Engineer: A tryptophan sits in a loop at the binding site of our target, a 3-hydroxyacyl-CoA dehydrogenase C-terminal domain-containing protein from Alphaproteobacteria.

The target sequence is: MLFAQVLEAVRALEDGVLTDIREGDVGAILGWGFAPWSGGPFSWLDMIGAARAVEICDGLTAAHGARFTAPALLRDMASKGEQFYTRFAATPKAA

The starting design, an 85-residue helical minibinder, is: SMMKKELKKLGLSDEDIEFLLIMYKFKKKNPEKMEIMGKISKDMVEEYIKNKVKSPKEKKKVKKRFSENVKHHQQIFDVFDKYLN

Predicted structure:
């Protein structure tokens, strides 16, 4: 459901289907009912950190199955300490 | 559990409850970050509505959907507060 949709957003970015992570975040809030105070899936992943997100993926995979497998992009970002909004930003977030 | 029963009445699956509990615990540990992110999120949604939603009728519909989503997620956190505080 919600977290599986977060991972699908990451996979869409990884595959090039999604090209603007700001639109991905707004689309999740307005289209999926994603938690608006989180900023959307990419903002949330940046807020908790990619390494923590991979830990959550691994736990949910063990409990609920392979649909929660951490995408390769997410694992790569976790290993490098990266954020979506620095790595993929075509337009920086306004202050 | 009574917490799960209340959350399921709000339409949440077991996986959603697990995920939202992680978000709730993060908020409790990091209230300043959550406050900042809430402001950023509101600004992003308002900018999208201004720039990408053309008709006044659709703007009104999208604003209502956003407001209902905010209320829904406040209700979820209220349930967590009731049982975890």
């Amino acid at each position: 459901m919600l977290f599986a949709q977060v991972l699908e957003a990451v996979r869409a970015l990884e595959d090039g289907v999604l090209t603007d992570i700001r639109e991905g975040d707004v689309g999740a809030i307005l289209g999926w009912g994603f938690a608006p105070w989180s900023g959307g899936p990419f903002s949330w992943l940046d807020m908790i950190g990619a390494a923590r997100a991979v830990e959550i993926c691994d736990g949910l995979t063990a409990a609920h199955g392979a649909r929660f497998t951490a995408p390769a992009l997410l694992r790569d970002m976790a290993s490098k300490g990266e954020q979506f909004y620095t790595r993929f930003a075509a337009t920086p977030k306004a202050a | 559990s009574m917490m799960k029963k209340e959350l399921k009445k709000l339409g949440l699956s077991d996986e959603d409850i697990e995920f939202l509990l992680i978000m709730y615990k993060f908020k409790k540990k990091n209230p300043e970050k959550m406050e900042i992110m809430g402001k950023i999120s509101k600004d992003m949604v308002e900018e999208y509505i201004k720039n990408k939603v053309k008709s006044p009728k659709e703007k009104k519909k999208v604003k209502k959907r956003f407001s209902e989503n905010v209320k829904h997620h406040q209700q979820i956190f209220d349930v967590f507060d009731k049982y975890l505080n």

Analyst: Every structure and shift in binding here comes from a computational model, not from measurement. Each round changes the working design, meaning the best binder so far, and is judged against it.

Engineer: Does Glu47→Tyr, in helix 3, make a better binder?

Analyst: No, it is predicted to be a poorer one. The glutamate forms a salt bridge with target Arg22, while tyrosine finds no lasting partner. Losing that charge pair is the likely cost, so Glu47 stays.

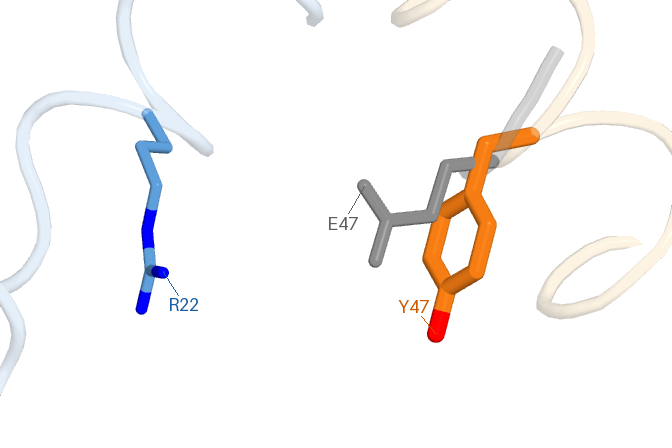
Glu47→Tyr is shown beside target Arg22, with the old side chain gray, the new one orange and the target blue. Each close-up shows one of several predicted models, with close polar atoms joined by dashes; the text follows the consensus of the predictions, so the two can differ.

Engineer: Is Lys27→Tyr, in helix 2, deleterious to binding?

Analyst: No, it is modelled as advantageous and joins the working design. Lysine has no stable contact. Tyrosine hydrogen-bonds to the backbone of target Trp37 and lies against the target's Trp37, Trp44 and Met47. Although binder Met23 and Met34 give up some packing, a ring with a polar tip seems to suit this hydrophobic patch.

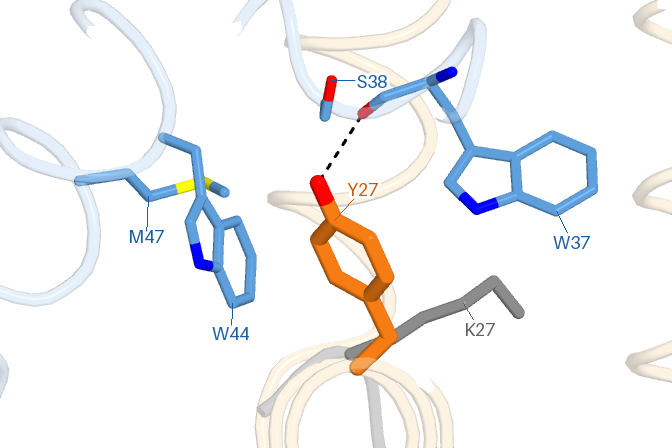
Lys27→Tyr is shown with target Trp37, Ser38, Trp44 and Met47.

Engineer: Would you expect Phe77→Val, in helix 4, to loosen the binder's hold?

Analyst: Yes, the predicted hold loosens, so Phe77 stays. Both side chains touch target Trp37, but the small valine probably covers less of its broad indole ring.

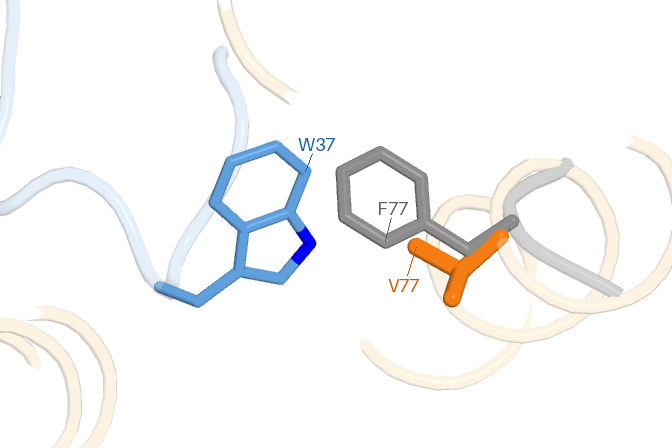
Phe77→Val is shown beside target Trp37.

Engineer: Tell me if Gln75→Lys, in the same helix, compromises binding.

Analyst: No, computed binding is about the same. Neither residue steadily engages the target, which may explain the indifference. The working design keeps Gln75.

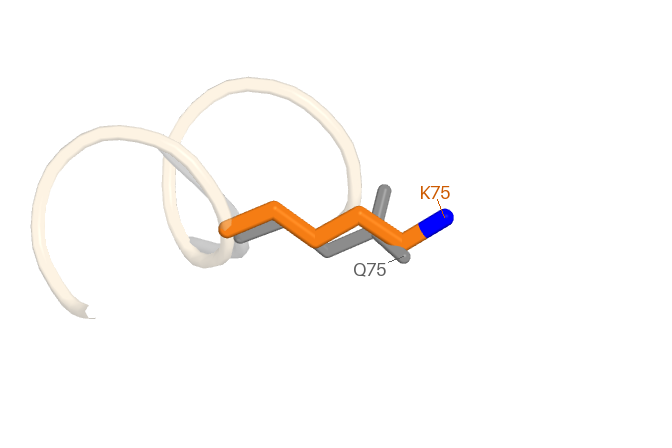
Gln75→Lys is shown with no target residue near enough to draw.

Engineer: Is the version with Gly38→Lys, in helix 3, a better binder?

Analyst: No, it is modelled as poorer and is dropped. Glycine only grazes target Pro36 and Trp37. Lysine rests against that tryptophan, as binder Gln74 now does, but binder Phe26 loses target Ile48 and binder Tyr27 loses target Met47. A long side chain here may crowd the loop and disturb nearby packing.

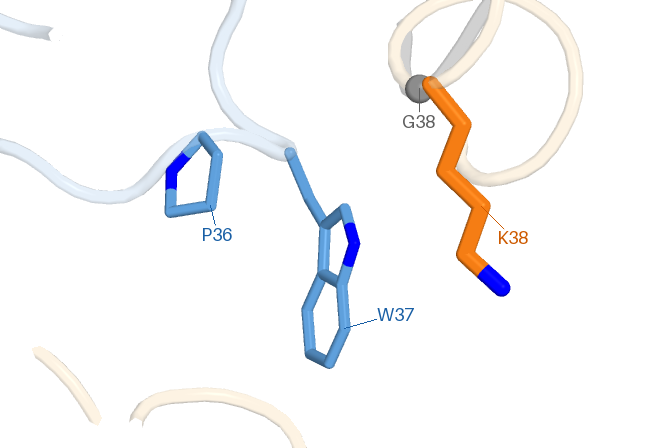
Gly38→Lys is shown with target Pro36 and Trp37.

Engineer: Is Glu15→Ser + Tyr27→Lys + Glu35→Lys, across helices 2 and 3, deleterious?

Analyst: Yes, the prediction is deleterious, and the set is discarded. Serine gives up the salt bridge to target Arg67 and only brushes the surface where glutamate packs. Lys27 loses the tyrosine's hydrogen bond and packing, while binder position 35 has no steady contact either way. Losing the tyrosine is a plausible cause, but this round cannot separate the three.

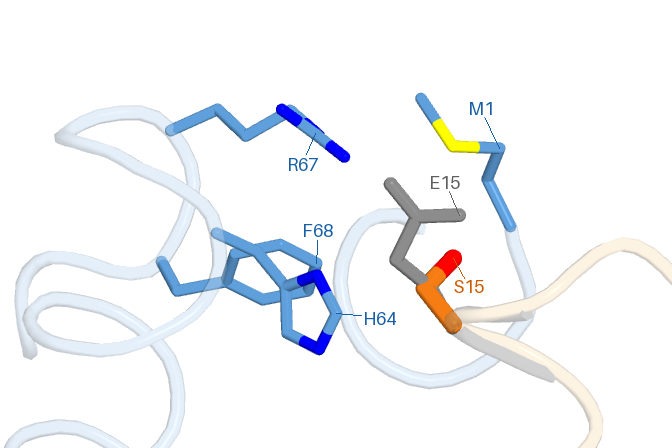
Glu15→Ser is shown with target Met1, His64, Arg67 and Phe68.

Engineer: Would Tyr27→Ile loosen the hold?

Analyst: Yes, the modelled hold is looser, so tyrosine stays. Isoleucine still meets target Trp37 and Met47, but loses target Trp44 and the backbone hydrogen bond. Hydrophobic character alone appears not to replace the ring and its hydroxyl.

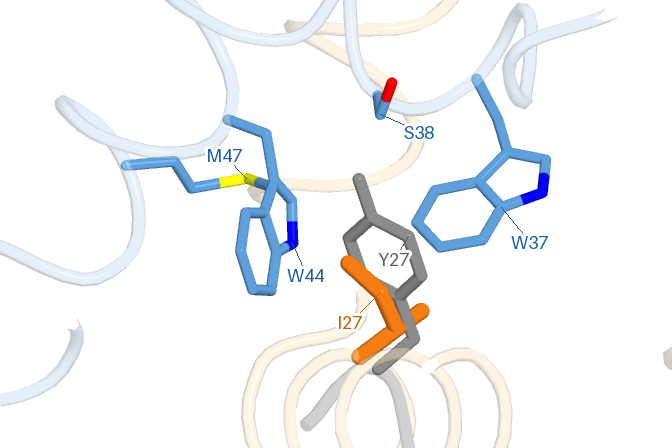
Tyr27→Ile is shown with target Trp37, Ser38, Trp44 and Met47.

Engineer: Tell me if Asp16→Ile, in helix 2, compromises binding.

Analyst: Yes, predicted binding is severely compromised, and Asp16 is kept. Aspartate touches target Met1 and Leu2 and hydrogen-bonds to the latter's backbone. Isoleucine keeps only Met1, and binder Glu15 slips off target His64. New contacts with target Arg22 elsewhere do not compensate, suggesting that the hydrogen bond is an important anchor.

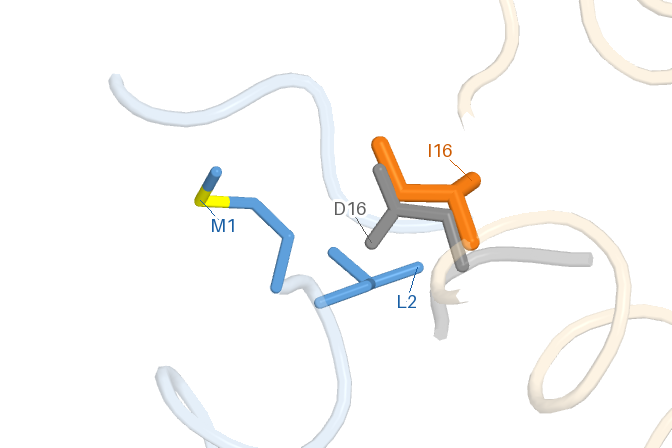
Asp16→Ile is shown with target Met1 and Leu2.

Engineer: Does Glu18→Asp, also in helix 2, give a better binder?

Analyst: Yes, it is the better binder in the predictions and becomes the working design. Both acids hydrogen-bond to target His64, and aspartate gives up packing against target Leu60. The contacts alone do not explain the gain, though a shorter side chain may sacrifice less freedom in making the same bond.

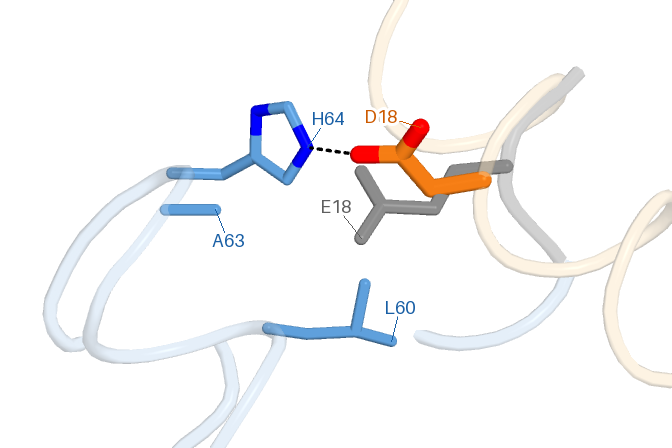
Glu18→Asp is shown with target Leu60, Ala63 and His64.

Engineer: Is Phe77→Val deleterious on this new background?

Analyst: Yes, it is again computed to be deleterious and is set aside. Contact with target Trp37 persists, so the size and shape of the touching surface probably matter.

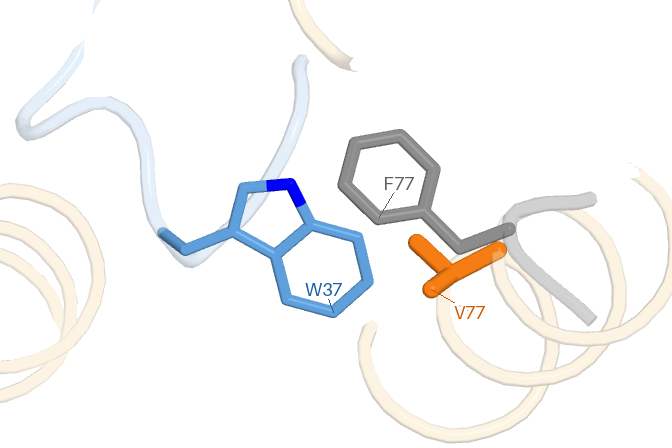
Phe77→Val is shown next to target Trp37.

Engineer: Would you expect Glu15→Arg, in helix 2, to loosen the hold?

Analyst: Yes, it is expected to loosen greatly, and the working design stands. Arginine keeps the packing against target His64 and Phe68 and adds target Met1, but the salt bridge to target Arg67 disappears. Placing a positive charge beside another likely turns attraction into repulsion.

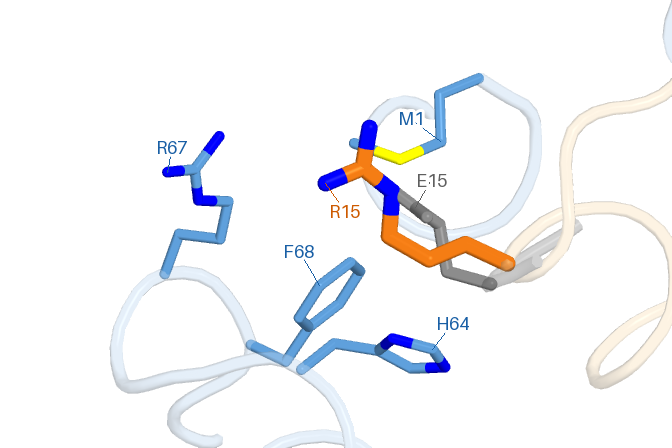
Glu15→Arg is shown with target Met1, His64, Arg67 and Phe68.

Engineer: Tell me if Tyr27→Lys alone compromises binding.

Analyst: Yes, modelled binding suffers heavily, so Tyr27 remains. The hydrogen bond to target Trp37 goes, along with packing against that residue and target Met47. Lysine settles on nothing, presumably because its charged tip is ill suited to this greasy patch.

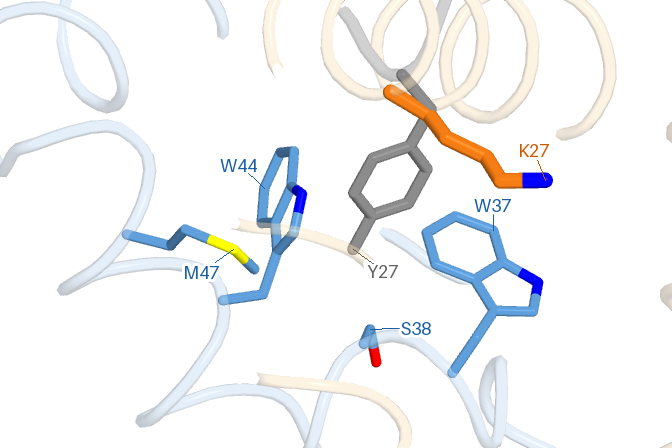
Tyr27→Lys is shown with target Trp37, Ser38, Trp44 and Met47.

Engineer: Does Glu15→Ser + Lys61→Arg + Asp81→Glu make a better binder?

Analyst: Yes, it is predicted to bind better, and all three changes carry forward. Serine still sits against target His64 and Phe68, without the salt bridge to target Arg67. Binder positions 61 and 81, in helix 4, make no lasting target contact before or after. The contacts leave the gain unexplained and no single change earns the credit, but the salt bridge appears dispensable in this combination.

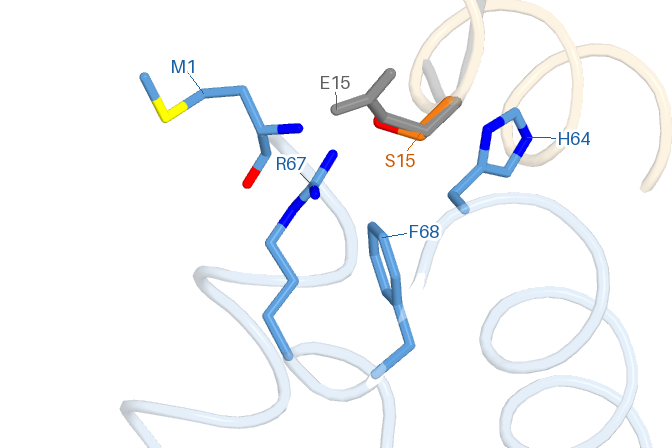
Glu15→Ser is shown among target Met1, His64, Arg67 and Phe68.

Engineer: Is Ser15→Tyr + Ser41→His + His73→Ile, spanning helices 2, 3 and 4, deleterious?

Analyst: Yes, strongly so in the prediction, and none is kept. Beforehand, binder Ser15 touches target His64 and Phe68, and binder Ser41 hydrogen-bonds to the backbone of target Pro36 and Gly39. Binder His73 bonds to the backbone of target Gly33 and lies along the same loop. Afterwards the binder cannot be placed reliably, so its new contacts are unknown. Crowding and lost hydrogen bonds are both plausible, with no one change singled out.

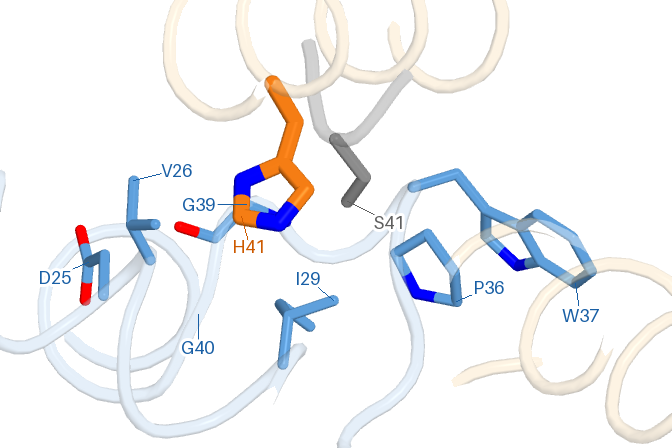
Ser41→His is shown with target residues including Pro36, Trp37 and Gly39.

Engineer: Would Tyr27→Val loosen the hold?

Analyst: Yes, the computed hold is far looser, and tyrosine is retained. Valine touches target Trp37 but loses the bond to its backbone and the contact with target Met47. It seems too short to span the patch, and it lacks a hydroxyl.

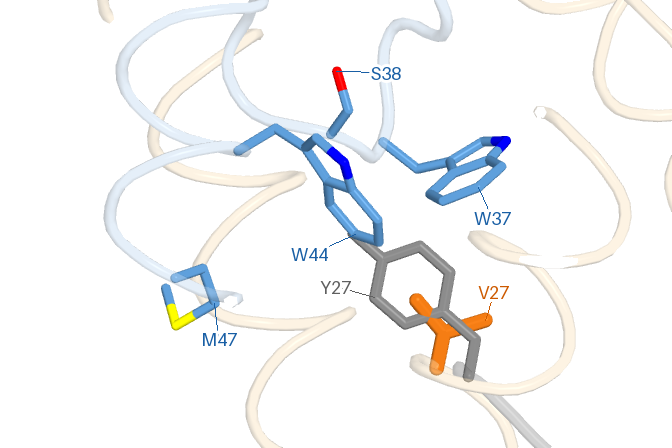
Tyr27→Val is shown with target Trp37, Ser38, Trp44 and Met47.

Engineer: Tell me if Asp18→Glu compromises binding.

Analyst: Yes, predicted binding is compromised, so Asp18 stays. Glutamate keeps the hydrogen bond to target His64 and regains target Leu60. This agrees with the earlier round at this position: an added contact need not mean a better fit.

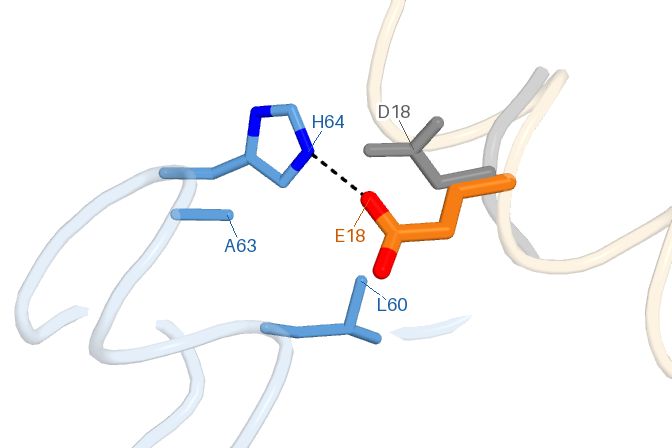
Asp18→Glu is shown with target Leu60, Ala63 and His64.

Engineer: Which design is best overall?

Analyst: The one carrying Glu15→Ser + Glu18→Asp + Lys27→Tyr + Lys61→Arg + Asp81→Glu. It is predicted to bind far better than the starting design, and its interface is modelled with confidence.

Its sequence is: SMMKKELKKLGLSDSDIDFLLIMYKFYKKNPEKMEIMGKISKDMVEEYIKNKVKSPKEKKRVKKRFSENVKHHQQIFDVFEKYLN

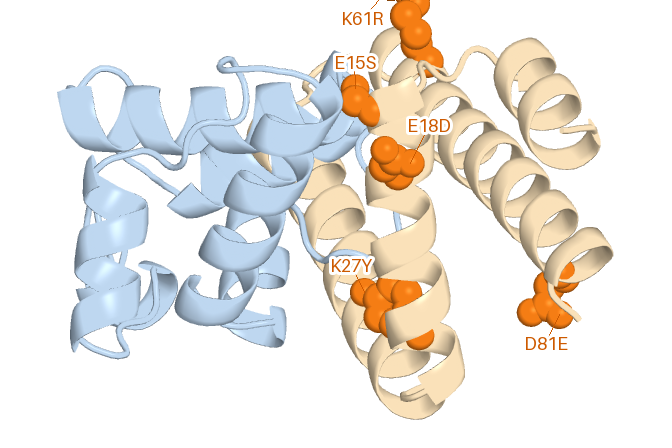
The whole final complex shows the target in pale blue and the binder in pale orange, with side chains that differ from the start as orange spheres.

Engineer: What does this target want from a binder?

Analyst: The predictions favor aromatic side chains around target Trp37: tyrosine at binder position 27, which both packs and bonds to the backbone, and phenylalanine at 77. They also favor aspartate at binder positions 16 and 18, hydrogen-bonding to the backbone of target Leu2 and to target His64 respectively.

In the modelled interface, binder Ser41, Asn69 and His73 hydrogen-bond to the target backbone in and beside the tryptophan's loop. Binder Phe19, Met23, Tyr48 and Phe66 cover hydrophobic surface. None of these is changed on its own, so their individual worth is uncertain.

On the binder, the predictions argue against lysine, isoleucine or valine at 27, valine at 77, isoleucine at 16, the longer glutamate at 18, lysine in place of Gly38 and tyrosine in place of Glu47. Position 15 can take glutamate or, in the combination kept here, serine, but arginine is best kept away from target Arg67.